Designing a minibinder against the toxin RatA

A tryptophan, the bulkiest of amino acids, sits in a loop at the site of interest on RatA, the ribosome association toxin of Piscirickettsia. The site also takes in a helical stretch rich in greasy side chains and a pair of strands carrying arginine and lysine.

The target sequence is: MKVNRKALVPYCVEEMYPLIQGIEHYAEFLPWCSESVILSESDDAVVARLTISRGSLKKSFTTRNRGTENQAVYMELVEGPFRSLTGCWRLEPLADNACRVLLDVEFEFSNKLVAIAFGPIFNTVVSSMVDAFLKRARVIYGEREL

The starting binder, a helical protein of 81 residues, is: SLALLREQKQLVRQLIDVEEAANTPKANELARAYKAILAQDPKTPEELEAEMLKLYKRYEKDIDEFWARPMAEGGSGDGNQ

Structure prediction before any mutation:
């Protein structure tokens, strides 16, 4: 399963990167995200747990995230209802006050029942992430035009 | 394994709860279909998965559409942070 999204945004890479790296704030604005917790932090990696929920349906997963400042965030599975999960945010500067934001996620659920039950909500969350971060940027930095 | 089957059945019960909370004619139809699968008392993860795949194939558009909708305003309360 692969999800690929991109957008041109009226925010520079130095503005977008902290939002993407601010994992402890994800529950404030990501759709269906009810919990976002940093479990550990080192010089080169952050381990975080995210919980996706709707009503009584809840699933958590833990990723190890490695950032290249203002350029990229790489994500890999530590624990969760997946056989595999990898992700990559990329930020490409376009102008002093603009960039292209790219998200690539590849995953397989641990079994077919999890894929049927949780797959649709997870796809919705991942597919909406770029737009959610754009909306967050408008809240944090103010409305701007491309 | 038996532990996996128990986890899968619990996930199906959570789906029932979500659909019943939505309380539309289609959501209640889905909840009944999930309950019917559990009532068959599948004995292995493969049996439960097979029944869930049949259900998903029948209701695919309804299930995908349900999860694609944003939650109604005030439904969670958590969005007002």

Every structure and every effect on binding here is a model's prediction, plausible perhaps, but never measured. Each step makes one mutation in the template, the best design so far. At first that is the starting binder, which the model cannot place on RatA with confidence.

What happens when D64F replaces an acid with an aromatic ring in the binder's third helix? The mutation is predicted to be neutral. A phenylalanine offers much more greasy surface than an aspartate, but the binder finds no reliable position with either, and the template stays as it is.

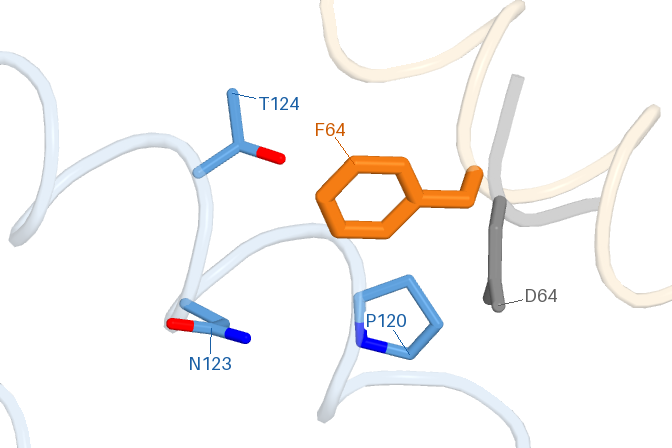
D64F near target P120, N123 and T124, with the old side chain in gray, the new one in orange and the target's residues in blue. Each close-up shows one of several predicted models, with close polar atoms joined by dashes; only those that persist from model to model count as bonds in the text.

Does Q14N, in the binder's first helix, make a difference? It scores level with the template. Asparagine keeps the amide of glutamine on a side chain one carbon shorter. The placement remains uncertain, and this conservative mutation is set aside.

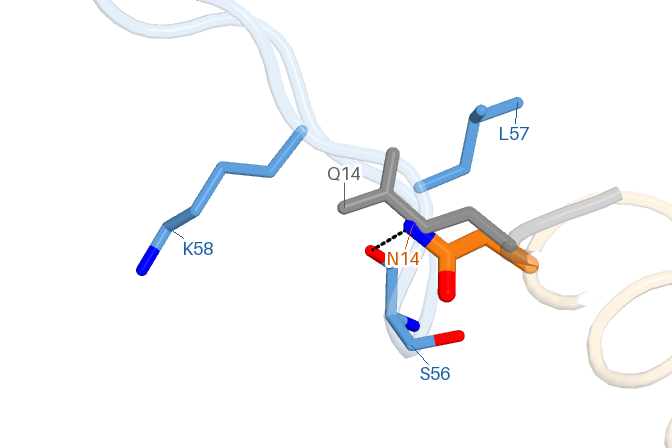
Q14N beside target S56, L57 and K58.

How does the binder respond to W67Q, which swaps a large ring in the third helix for a polar side chain? Predicted affinity hardly moves. The backbone of the new Q67 does form a hydrogen bond to target R54, where the template has no dependable contacts. That bond brings no overall advantage, so W67 stays.

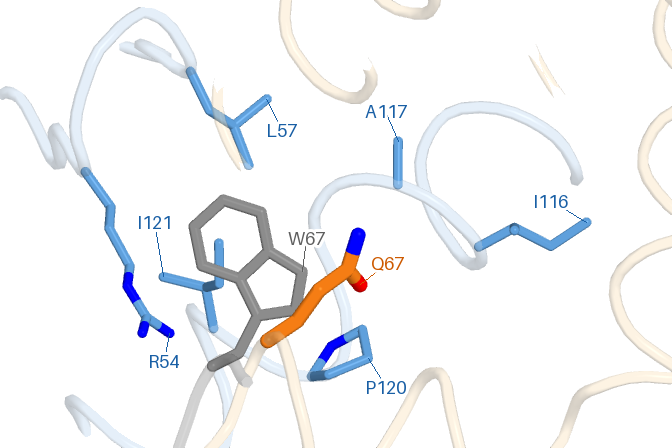
W67Q with target R54, L57, I116, A117, P120 and I121.

What about L48V, also in the third helix? The predicted effect is negligible. Valine is smaller than leucine and usually less comfortable in a helix, but neither version docks convincingly, and the leucine is retained.

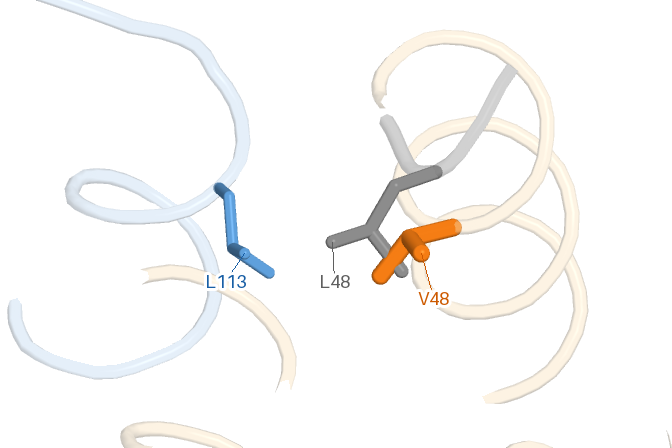
L48V next to target L113.

What does L11N do in the first helix? This variant is predicted to bind worse and is discarded. Neither design has a trustworthy placement, so contacts cannot explain the drop. Asparagine is polar and a poor helix former, and either property could matter where a leucine used to be.

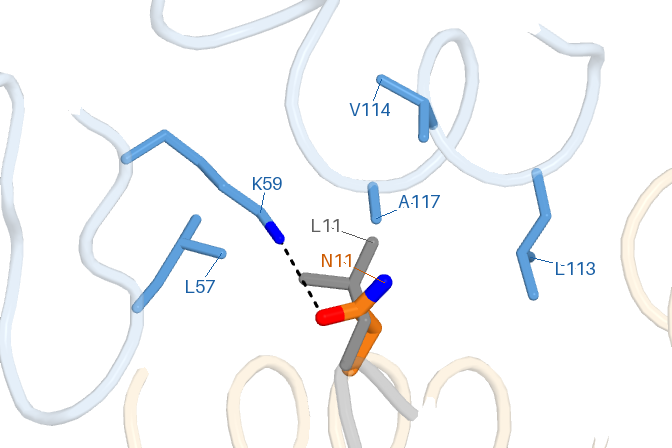
L11N with target L57, K59, L113, V114 and A117.

And if L48G removes a side chain from the third helix altogether? The result is predicted to be neutral, and the template is unchanged. With leucine, valine or glycine here, the binder is equally unsettled. A design without a defined interface may simply reveal little about what a position can contribute.

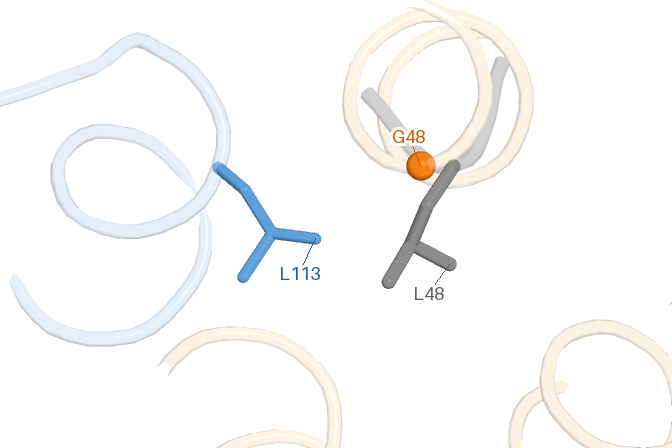
L48G next to target L113.

How does V18W fare, with its much larger side chain on the first helix? It scores below the template and is dropped. Tryptophan can bury a broad surface, but it needs room to do so. With both placements uncertain, there is no telling whether crowding is the cause.

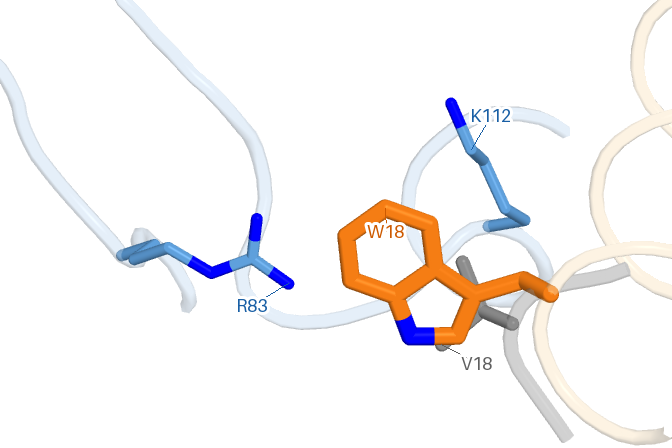
V18W near target R83 and K112, with the old binder laid onto the new pose.

Does V12M, another mutation in the first helix, change the picture? Predicted affinity stays about where it was. Methionine is longer and more flexible than valine while still hydrophobic, yet the model remains unsure where the binder belongs. V12 is kept.

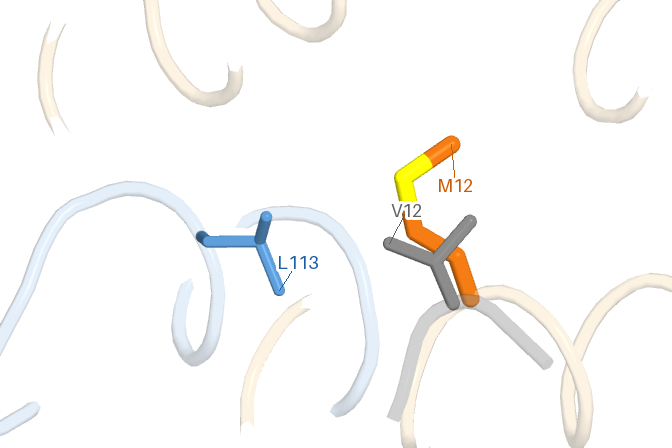
V12M near target L113.

What follows when M52E puts a charge into the third helix? The predicted effect is negative, so the methionine remains. There are no reliable contacts to compare. One possibility is that this position needs to be hydrophobic, whether for the binder's own fold or for meeting the target.

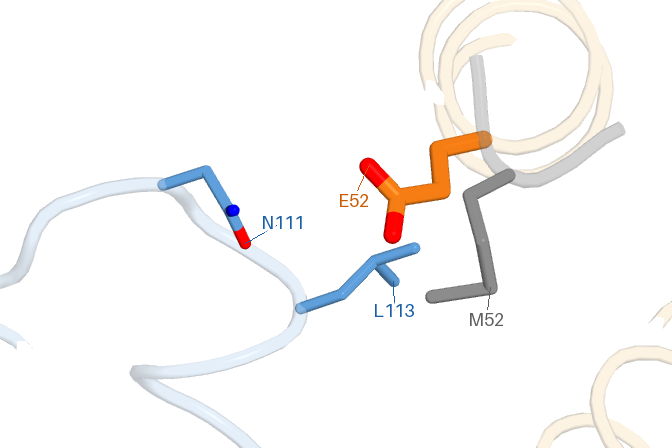
M52E near target N111 and L113, with the old binder laid onto the new pose.

What comes of Q8Y, near the beginning of the first helix? Predicted affinity rises, and this variant becomes the template. The binder now takes up a definite position, in which Y8 forms a hydrogen bond to target N111 and rests against both N111 and L113. Tyrosine pairs a flat, greasy ring with a polar hydroxyl, which plausibly suits a spot where an asparagine lies close to a leucine.

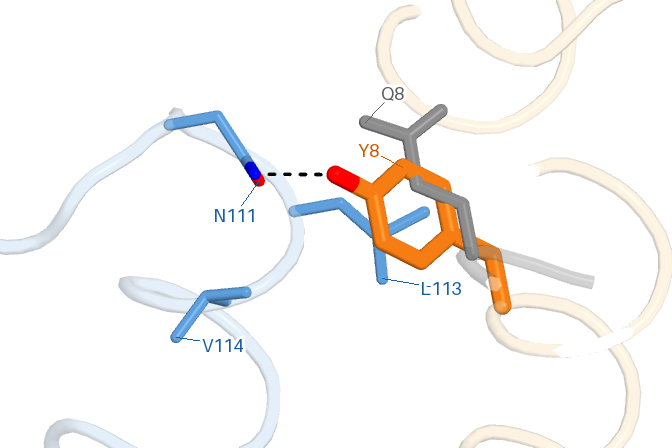
Q8Y with target N111, L113 and V114.

With Y8 in place, what does Q14L do to the first helix's hold on the target? The mutation is predicted to be deleterious. In the template, Q14 hydrogen bonds to the backbone of target S56 and lies against S56 and L57. With leucine, the whole binder loses its confident placement. A purely greasy side chain may be a poor neighbor for this loop's polar groups, and Q14 stays.

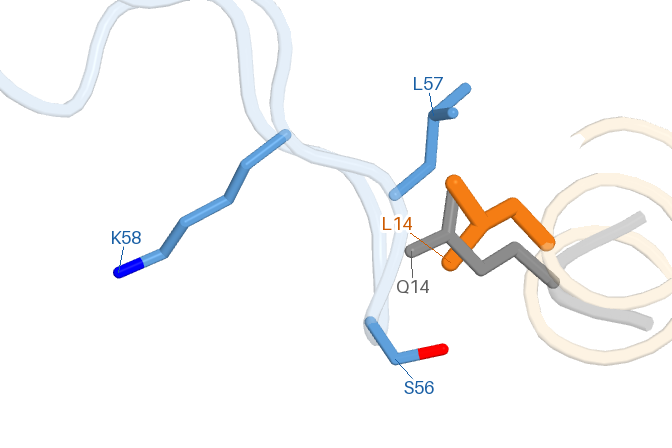
Q14L beside target S56, L57 and K58.

What is the effect of P70Q, at the far end of the third helix? It scores far above the template and takes its place. P70 has no consistent contact with the target, whereas the backbone of Q70 hydrogen bonds to target R54. The binder also shifts: its Y56 now meets target P120, and its M71 meets V125. In exchange, binder M52 leaves target I116, F66 leaves R54, and W67 gives up a backbone hydrogen bond to T124.

Proline restricts the backbone and lacks an amide hydrogen, so replacing it may let this end of the helix settle differently. The large predicted gain probably reflects the new arrangement as well as the new bond.

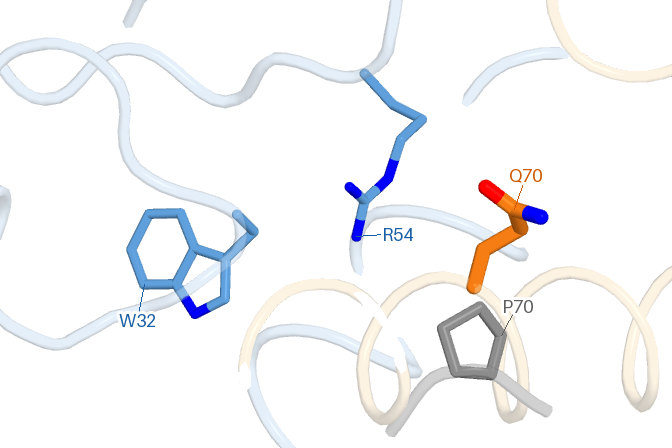
P70Q with target W32 and R54.

How does the binder take to an acid in its first helix, through Q14E? The mutation is predicted to be neutral and is not adopted. E14 still lies against target S56 and L57 but lacks the hydrogen bond to the S56 backbone. That bond therefore looks dispensable. Since glutamate and, earlier, asparagine are tolerated while leucine is not, polarity may be what counts here.

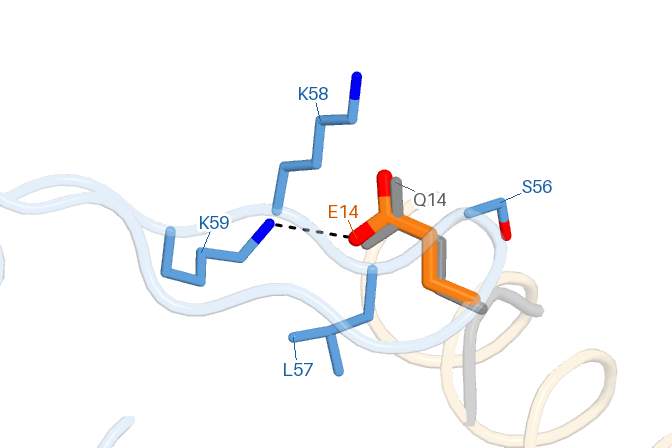
Q14E beside target S56, L57, K58 and K59.

Does it matter if D64S trims the acid in the third helix to a serine? The variant scores much like the template, which is retained. D64 only grazes target P120 and T124, and S64 makes no lasting contact. Elsewhere, binder M52 picks up target L113, while Y8 loses V114 and L15 loses A117. Position 64 appears to lie on the margin of the interface.

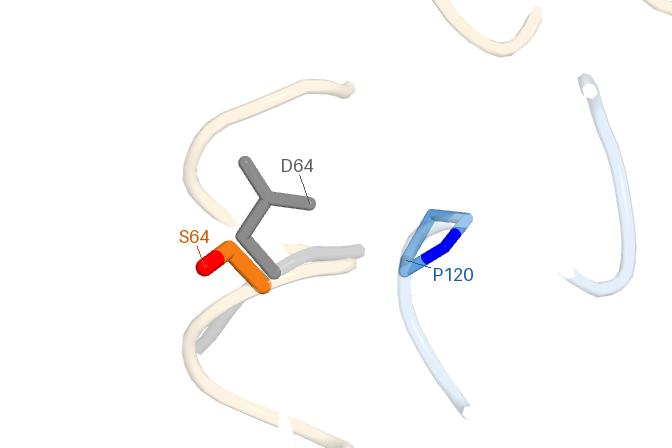
D64S near target P120.

What happens when Y56W enlarges an aromatic side chain in the binder's third helix? Predicted affinity falls, and the tyrosine stays. Y56 packs against both I116 and P120 of the target, but W56 keeps only I116. Aromatic rings often stack well on proline, and the bulkier tryptophan may be unable to lie at the right angle. A larger side chain can end up touching less.

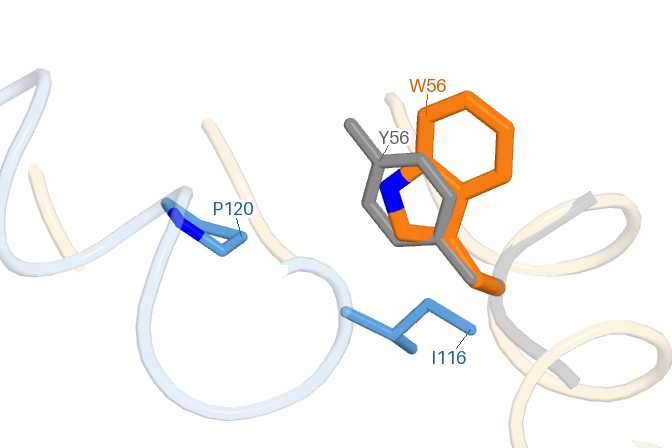
Y56W with target I116 and P120.

What does Q70K do at the end of the third helix? The variant is predicted to bind far worse and is rejected. Q70 makes its backbone hydrogen bond to target R54, but with K70 the model can no longer place the binder reliably. Lysine has the same backbone groups as glutamine, so being free of proline is evidently not enough. Repulsion between its positive charge and that of R54 is a reasonable explanation.

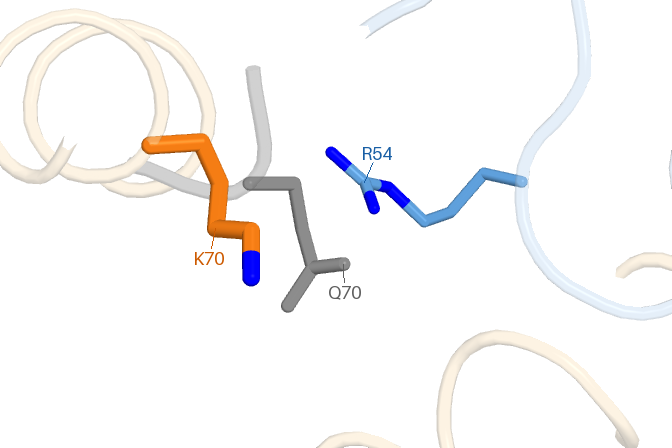
Q70K near target R54, with the variant laid onto the earlier design's pose.

How does L11F, an aromatic substitution in the first helix, compare? The predicted effect is positive, and the mutation joins the template. L11 touches only target A117, while F11 reaches L57, K59, A117, F118 and I121, spanning the target's strand and helix. Binder V18 also gains L57, although Q14 loses its hydrogen bond to S56 and L15 parts from A117. The ring seems to fill a hydrophobic hollow that leucine only partly occupies, which also fits the poor showing of asparagine here.

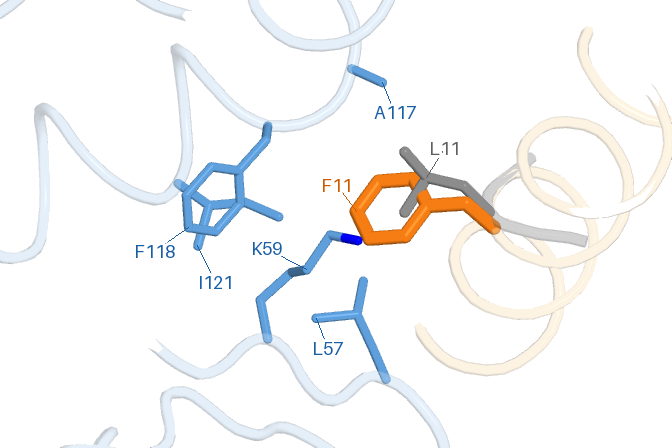
L11F among target L57, K59, A117, F118 and I121.

What about L15I, which moves the branch of a side chain one helical turn from F11? It is predicted to be beneficial and is carried forward. L15 packs against target L57, whereas I15 only brushes L57 and A117. Meanwhile binder M52 regains target I116, and W67 loses contact with R54. The contacts at position 15 do not explain the improvement, which may come from a small adjustment in how the helices sit.

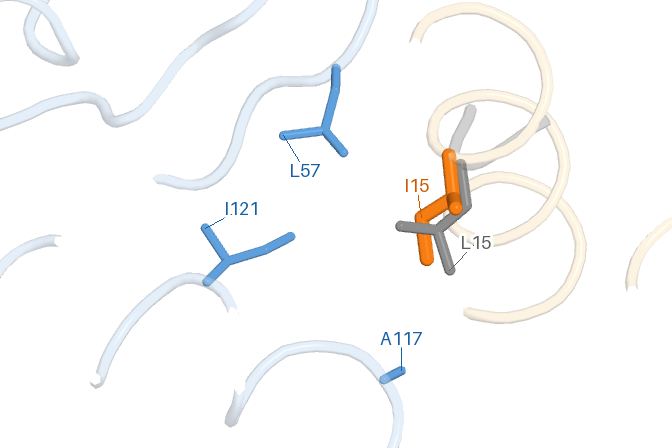
L15I with target L57, A117 and I121.

The best design overall combines Q8Y, L11F, L15I and P70Q. It scores far above the starting binder, and its predicted interface is confident.

Its sequence is: SLALLREYKQFVRQIIDVEEAANTPKANELARAYKAILAQDPKTPEELEAEMLKLYKRYEKDIDEFWARQMAEGGSGDGNQ

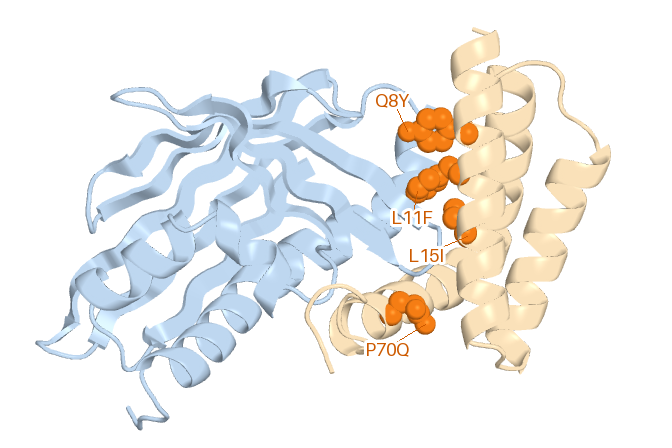
The final complex, with the target in pale blue, the binder in pale orange and the side chains that differ from the start as orange spheres.

So what does RatA want from a binder? The predictions favor aromatic side chains on the first helix, with F11 between target L57 and the helical patch of A117, F118 and I121, and Y8 against L113, V114 and A117. In this design Y8 hydrogen bonds to target K59 instead of N111, and binder E7 forms a salt bridge with the same lysine. Further along, polar Q14 and D17 meet target S56, and V18 lies against R54 and L57. Isoleucine is preferred to leucine at position 15.

The third helix supplies mostly hydrophobic cover. Binder L48, M52 and L53 line target L113, I116 and A117, while Y56 and I63 meet P120, and W67 meets L57 and I121. At the far end, uncharged Q70 bonds through its backbone to target R54, and M71 rests on W32 and T124. Many of these positions are never varied in a docked design, so their contacts suggest a role without establishing a preference.

The predictions argue against proline or lysine at binder position 70, leucine at 14 and tryptophan at 56. Less firmly, because the binder has no settled placement in those steps, they disfavor asparagine at 11, tryptophan at 18 and glutamate at 52. What they favor is well-fitted hydrophobic side chains over the target's greasy patch, polar ones beside S56, and no positive charge at the position that meets R54.